A lone tryptophan lies among the β-strands of the target, a cupin type-2 domain-containing protein from Anaeramoeba flamelloides. It belongs to a hydrophobic surface bordered by polar residues, which an 85-residue minibinder covers with a helix and four strands.

Target: MSITKTLFIKSNHNGGEHSCFSQNTSSIGTSNVLLIEHSVGQVVDNHAHDEWHMIFIRSGKIQFTVLETEYNAEPGDTLVIPPNTKHSFKVLGEKPCHTLCLTINK

Starting binder: ENFNVSTKSIAYFIATHLFDFKDDRLRILDVEEREEEDEDGRRLIFRIRLRYYDEDKGEVEEYELIAIFDIEDDELSLELEYRDR

A model of the two together, with the target as the first chain:
Amino acid sequence: MSITKTLFIKSNHNGGEHSCFSQNTSSIGTSNVLLIEHSVGQVVDNHAHDEWHMIFIRSGKIQFTVLETEYNAEPGDTLVIPPNTKHSFKVLGEKPCHTLCLTINK
Amino acid sequence: ENFNVSTKSIAYFIATHLFDFKDDRLRILDVEEREEEDEDGRRLIFRIRLRYYDEDKGEVEEYELIAIFDIEDDELSLELEYRDR
Repeated sequence: MSITKTLFIKSNHNGGEHSCFSQNTSSIGTSNVLLIEHSVGQVVDNHAHDEWHMIFIRSGKIQFTVLETEYNAEPGDTLVIPPNTKHSFKVLGEKPCHTLCLTINK
Repeated sequence: ENFNVSTKSIAYFIATHLFDFKDDRLRILDVEEREEEDEDGRRLIFRIRLRYYDEDKGEVEEYELIAIFDIEDDELSLELEYRDR
């Protein structure tokens, strides 16, 4: 599967909820794995970076806006954002959102 | 004390999100991850061995998952394979 634009993979089942402990960073070569807890009500303004982001939703709900398209992500869903692609997000509902993000330098 | 939480976590998310295994029925047995770079480009390779309980059969099955992320200038290619063991 070749990915040159935003890719959203909807789960055919809800993944189980899994608490992430805290933000943590580790590396696989030049790529990074981030375990992130996004607080209830967190909003991050539109931005871009020079990395691929592959985002796995484990718990909670989050709305990403990527180039004016909204993606409502739930546990089990995957979102891939290409480098230099403007995006924002906001955590939905009354629970934190926990993600794993694989960042890949181009 | 870095029990490779990130390694098992990324393997777990690959299995559940990309290979669509149900998370309450799987156990990660082994993970090998590496980055390779050569003249043809750069890639991340995950080899994941897991055990999965098939409730319909009442059997435990083992799978080897291979996920390859080929990284090019403006393209990310994803190759997913699995094998019964």

Every structure and effect described here comes from a computational assessment of the interface, not from measurement. Each round makes substitutions in the incumbent, the best binder so far.

## Round 1: Y12W/D74Y/E75L

With Y12W/D74Y/E75L, the modelled interface deteriorates sharply. In the incumbent, Y12 hydrogen-bonds to target R58 and E75 to target S2, while D74 only grazes the surface. Losing those polar partners may matter, but the variant cannot be placed reliably, so its contacts are unknown.

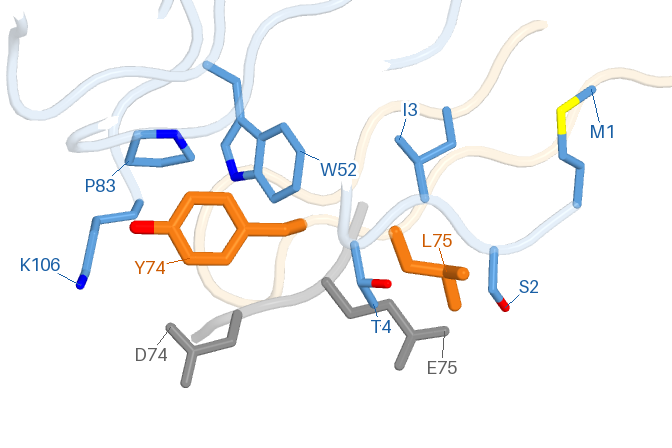
D74Y/E75L overlaid on the incumbent's pose near target S2, T4 and W52, with old side chains gray, new ones orange and target residues blue. Only one of the repeated predictions is pictured each time, with dashes for its possible hydrogen bonds; the text follows the consensus of the predictions, so the two can differ.

## Round 2: E72I/L76V/S77F

Computed binding goes down steeply with E72I/L76V/S77F, and no dependable pose emerges. Binder L76, in strand 4, normally pairs its backbone with target I3 and rests against target W52 and I104. Valine has less reach, and phenylalanine lacks the hydroxyl of binder S77, which bonds to target S2. Either could contribute.

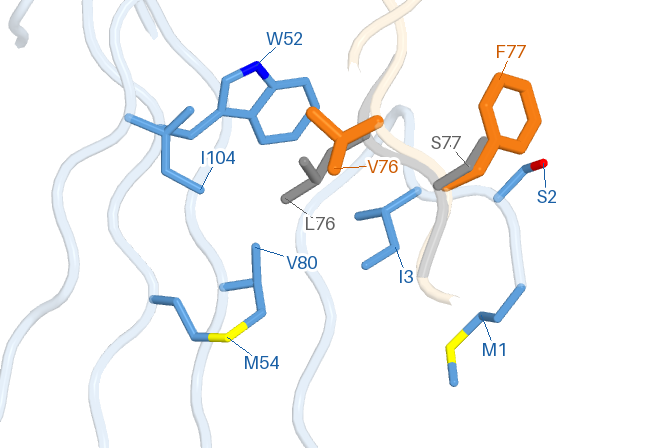
L76V/S77F overlaid on the incumbent's pose near target S2, I3, W52 and I104.

## Round 3: E33D/R42K

E33D/R42K is predicted to diminish binding, although both charges are conserved. Binder D33 still meets target I28, and K42 keeps the bond to the target N105 backbone while adding one to target T30. Elsewhere, binder I71 gains target W52 and L76 loses target I104. These mixed changes do not clearly explain the decline.

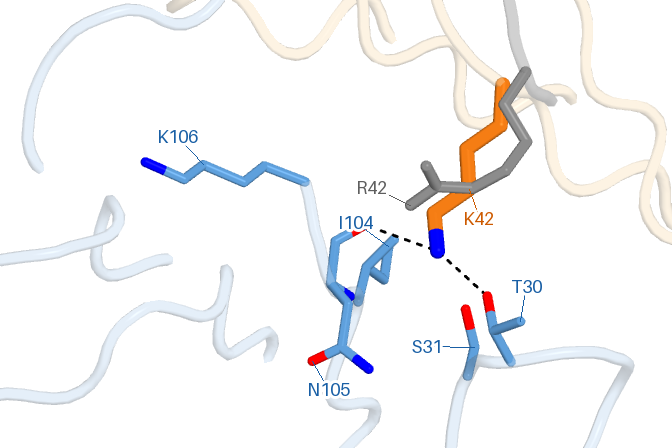
R42K beside target T30 and N105.

## Round 4: L18F/R34F/L78P

L18F/R34F/L78P makes the modelled interface deteriorate severely, leaving the pose uncertain. The incumbent's L18 touches target F56, and its L78 shares a backbone hydrogen bond with target M1. Proline has no amide hydrogen and fits strands poorly, so it may disrupt that pairing.

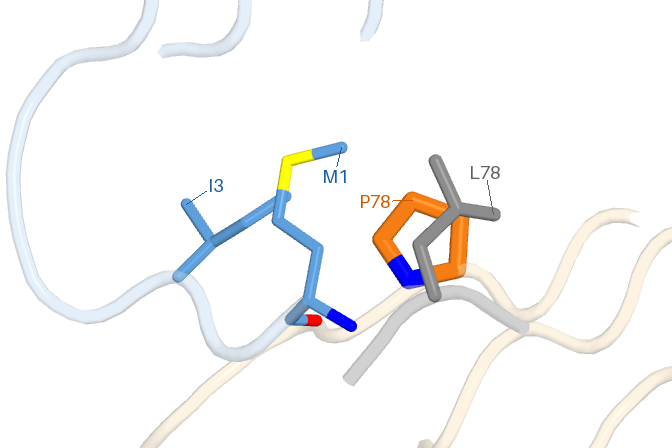
L78P overlaid on the incumbent's pose near target M1 and I3.

## Round 5: S6R/F21Y/L44E

After S6R/F21Y/L44E, computed binding goes far down and the binder has no settled position. Its L44 had nestled among target I28, S31, L102 and I104, a largely nonpolar setting where a carboxylate is probably costly. Arginine may also crowd the spot where binder S6 bonded to target S26.

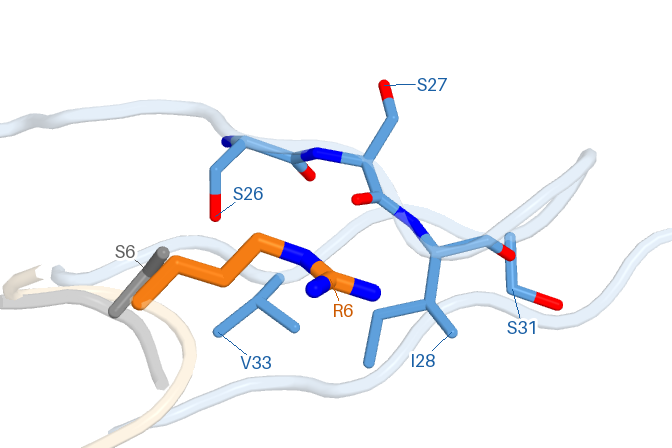
S6R overlaid on the incumbent's pose near target S26, I28 and V33.

## Round 6: F46M/L76M/S77P

F46M/L76M/S77P is predicted to diminish binding greatly. Flexible methionines replace side chains lying against target I28, W52 and I104, and proline enters binder strand 4. Looser packing or a distorted strand is plausible, though the pose is too doubtful to tell.

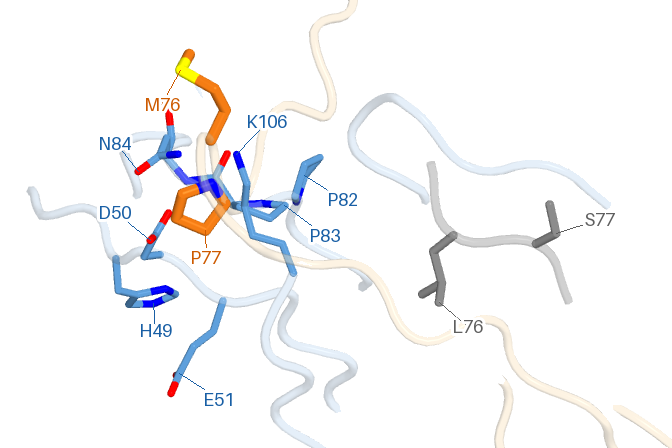
L76M/S77P overlaid on the incumbent's pose, with target H49, E51 and P83.

## Round 7: Y12F/E35F

The modelled interface deteriorates markedly with Y12F/E35F, which yields no trustworthy placement. Binder E35 had hydrogen-bonded to both the side chain and backbone of target T30, and Y12 to target R58. A phenyl ring can make none of these bonds, a likely source of the loss.

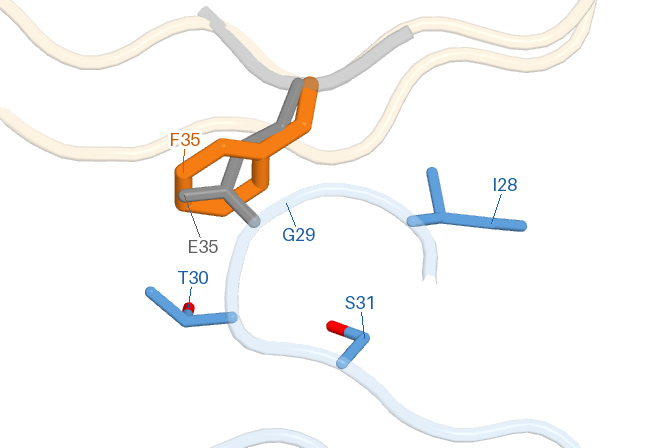
E35F beside target G29 and T30.

## Round 8: D74E/L78N

D74E/L78N sends computed binding far down, with the pose unresolved. Binder D74 scarcely meets the target, and L78 both pairs with and leans on target M1. Asparagine could keep the backbone bond but may sacrifice the nonpolar contact. The starting design remains the incumbent.

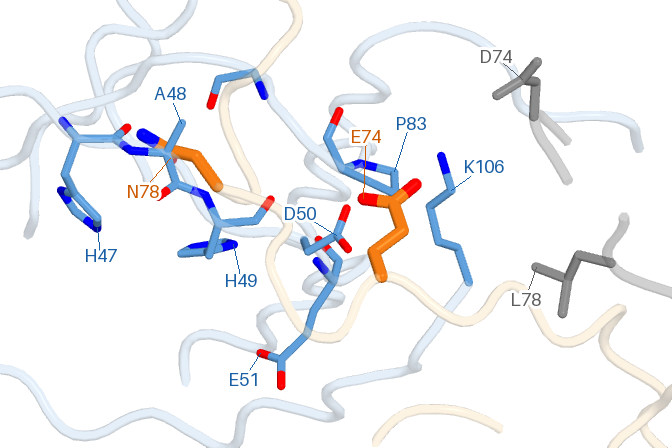
D74E/L78N overlaid on the incumbent's pose, with target H49, E51 and P83.

## Round 9: S6N/S9A/H17N

With S6N/S9A/H17N, all in the helix, the modelled interface improves, and this variant becomes the incumbent. Where binder S6 bonded only to target S26, N6 also bonds to target N24 and the V33 backbone. Binder N17 stays against target F56, trading a bond to the target I57 backbone for bonds to target T78 and the G76 backbone. Binder A9 merely brushes target L35.

Amides both donate and accept hydrogen bonds, which probably suits these polar margins, although no substitution is tested alone.

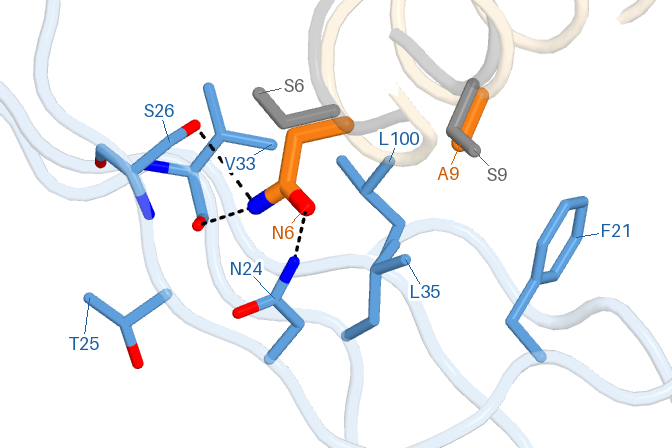
S6N/S9A near target N24, S26, V33 and L35.

## Round 10: D24P/D73N/D74E

D24P/D73N/D74E is predicted to diminish binding drastically, and gives no reliable pose. All three binder positions lie in loops with little or no target contact, so the contacts leave this result unexplained.

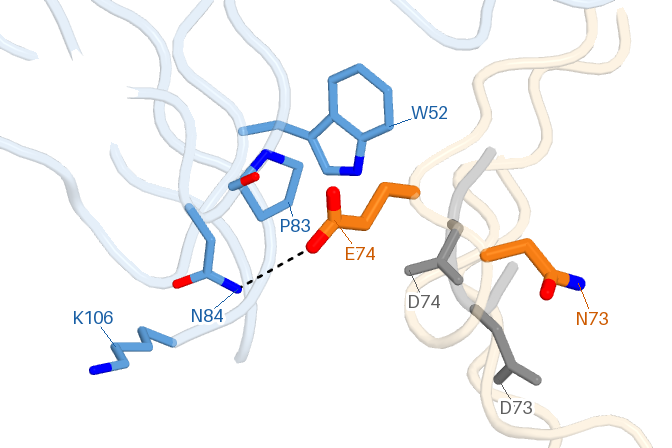
D73N/D74E near target W52 and K106.

## Round 11: D23Q/L76Q/L78G

Computed binding goes down heavily with D23Q/L76Q/L78G. The incumbent's L76 and L78 cover target W52, I104, M1 and I3, whereas D23 is peripheral. Polar glutamine and flexible glycine plausibly weaken both packing and strand pairing, but the variant's placement is uncertain.

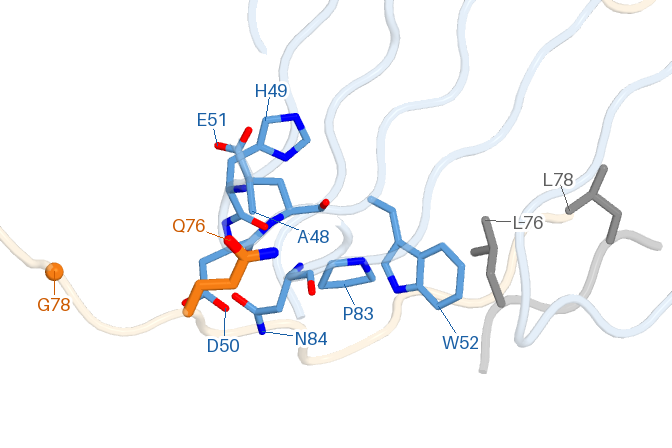
L76Q/L78G overlaid on the incumbent's pose, with target E51, W52 and P83.

## Round 12: N6S/N17H/D20E

Under N6S/N17H/D20E, the modelled interface deteriorates greatly. Binder S6 now only skims the target, H17 returns to its former contacts, and E20 loses the bonds that D20 made to target H13. This supports the value of the two asparagines, though D20E may share responsibility.

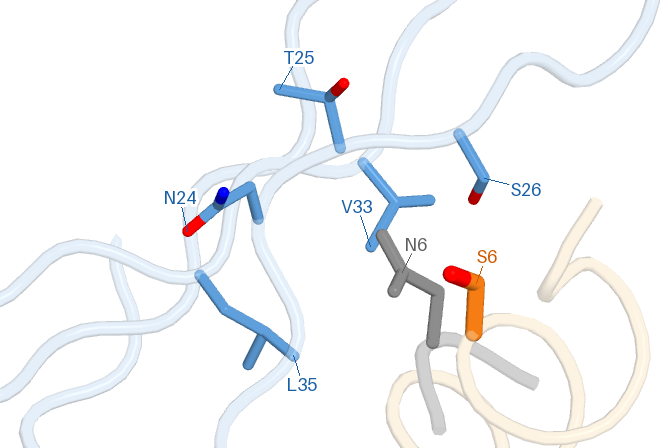
N6S near target N24, S26 and V33.

## Round 13: E1S/F13D

E1S/F13D is predicted to boost binding and is carried forward. Binder F13 lay against target F56, R58 and L100. D13 gives up the leucine contact but keeps the other two, adding a salt bridge to target R58 and a hydrogen bond to target H18. Binder position 1 makes no lasting contact either way, so charge pairing is the likelier explanation.

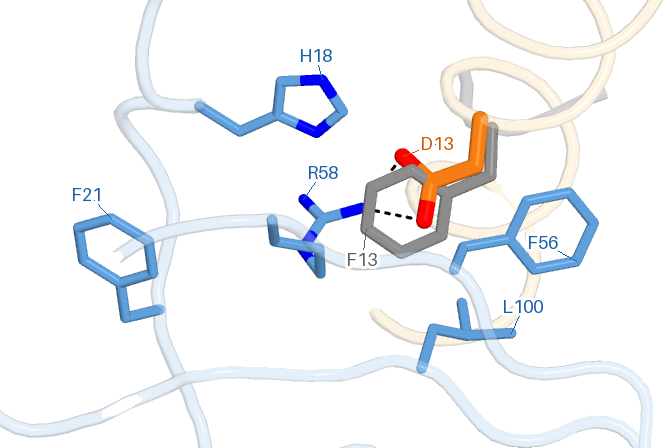
F13D among target H18, F56, R58 and L100.

## Round 14: T7H/I10A

With T7H/I10A, computed binding goes down sharply and the pose becomes unreliable. Binder T7 has no stable partner, while I10 reaches target V33, L100 and L102. Alanine may leave too little packing in this particular sequence.

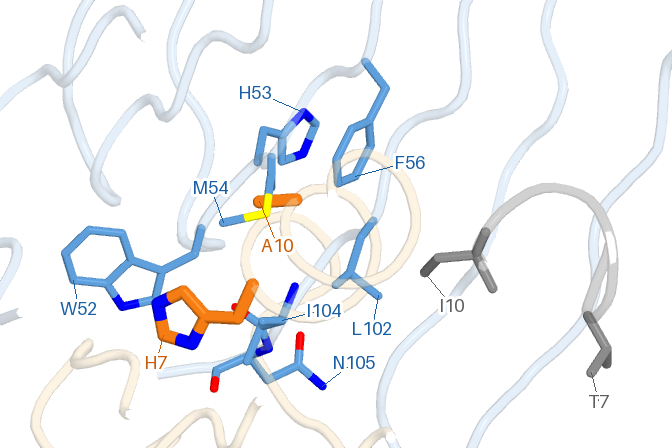
T7H/I10A overlaid on the incumbent's pose, with target M54, F56 and L102.

## Round 15: T7H/I71V

T7H/I71V leaves computed binding essentially unchanged, and the incumbent stays. Binder H7 makes no persistent contact, and V71 exchanges target I104 for W52 while retaining target K106. Tolerance of H7 here points toward I10A as the problem in round 14.

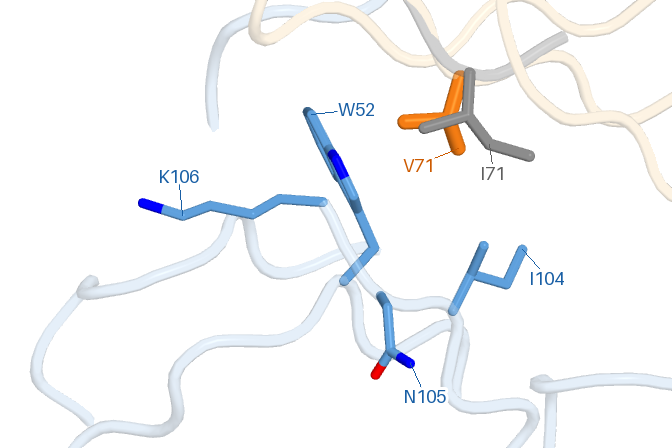
I71V near target W52, I104 and K106.

## Round 16: F21L/E75H/L78E

F21L/E75H/L78E makes the modelled interface deteriorate steeply, with no credible placement. Binder E75 had engaged target S2 and T4, and L78 had paired with target M1. Disturbance of strand 4 is again a reasonable inference.

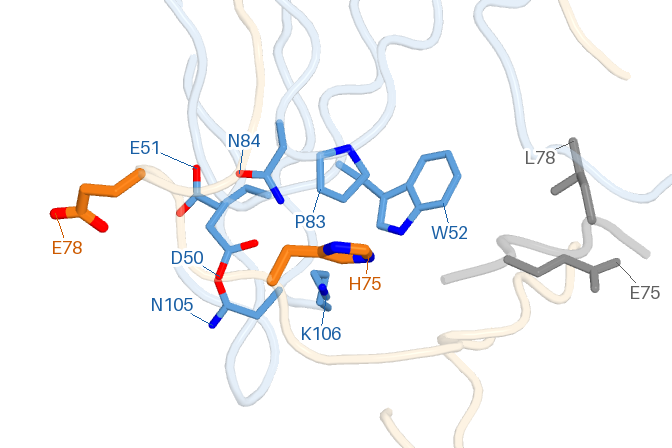
E75H/L78E overlaid on the incumbent's pose, with target E51, W52 and K106.

## Round 17: I10A/I71V

I10A/I71V is predicted to diminish binding severely, leaving the pose undetermined. Both substitutions trim nonpolar side chains. Since I71V is tolerated in round 15, reduced packing against target V33, L100 and L102 is the stronger suspect in this background.

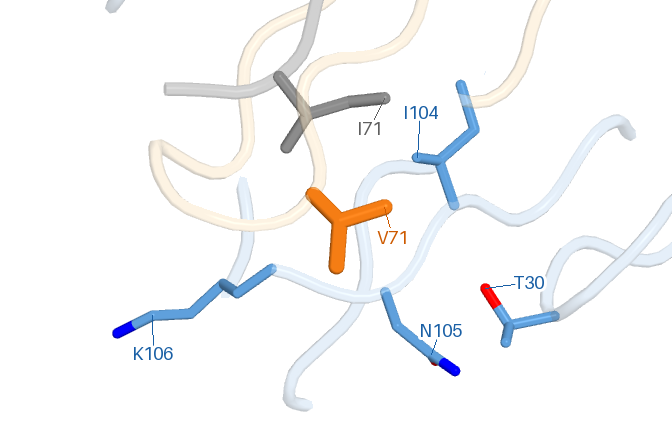
I71V overlaid on the incumbent's pose near target I104 and K106.

## Round 18: I10A/F19G/E33A

Computed binding goes up with I10A/F19G/E33A, and all three are kept. Binder A10 retains only target L100, A33 still touches target I28, and G19, like F19, has no regular partner. Elsewhere, binder N2 gains a backbone bond to target S26, F3 meets target I28, and D23 meets target G15. Binder N6 and D13 lose their bonds to target V33 and H18, respectively.

Glycine just after the helix, or the removal of a charge beside target I28, may let the binder settle differently and accommodate A10. The cause is not isolated, but a substitution's effect evidently depends on its companions.

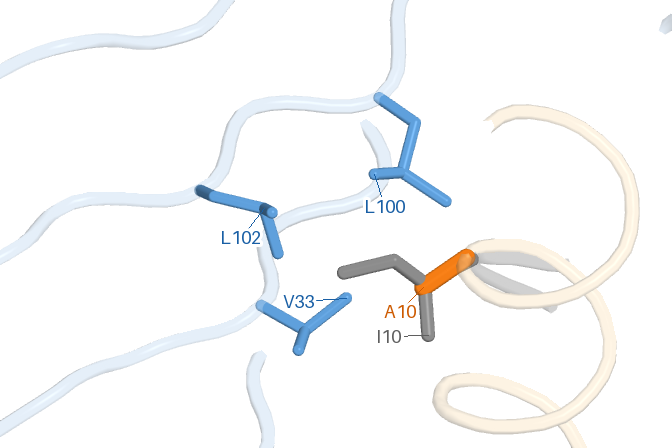
I10A facing target V33, L100 and L102.

## What the target wants

The round 18 design is the best overall, with computed binding far above that of the start. It carries E1S/S6N/S9A/I10A/F13D/H17N/F19G/E33A.

Final binder: SNFNVNTKAAAYDIATNLGDFKDDRLRILDVEAREEEDEDGRRLIFRIRLRYYDEDKGEVEEYELIAIFDIEDDELSLELEYRDR

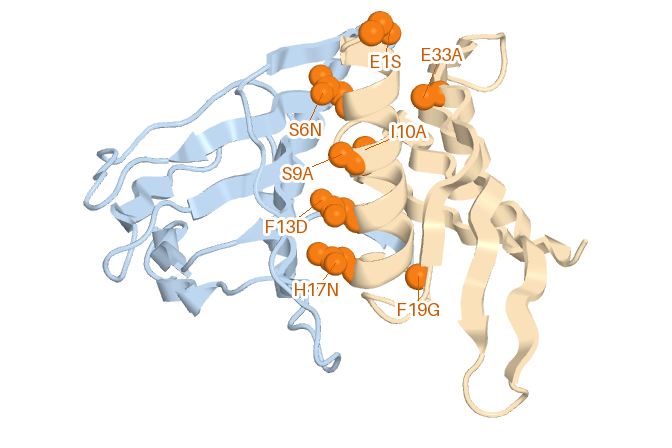
The final complex, with the target pale blue, the binder pale orange and side chains that differ from the start as orange spheres.

The predictions favor a nonpolar center with matched polar edges. On the binder helix, that means asparagine at 6 for target S26, asparagine at 17 for target G76 and T78, and aspartate at 13 for target R58. Binder L18, L44, F46, F69 and L76 supply hydrophobic cover for target I28, W52, M54, F56, L102 and I104. At the edges, binder E35 and R42 hydrogen-bond to the target loops containing T30 and N105, while strand 4 pairs with target M1 and I3.

The predictions argue against disturbing binder positions 75 to 78, placing a charge at 44, or removing the hydrogen-bonding group at 35, although each is tested only alongside other substitutions. Binder position 71 accepts isoleucine or valine. Position 10 is nonpolar in every favored design, but alanine there succeeds only in the company of F19G/E33A.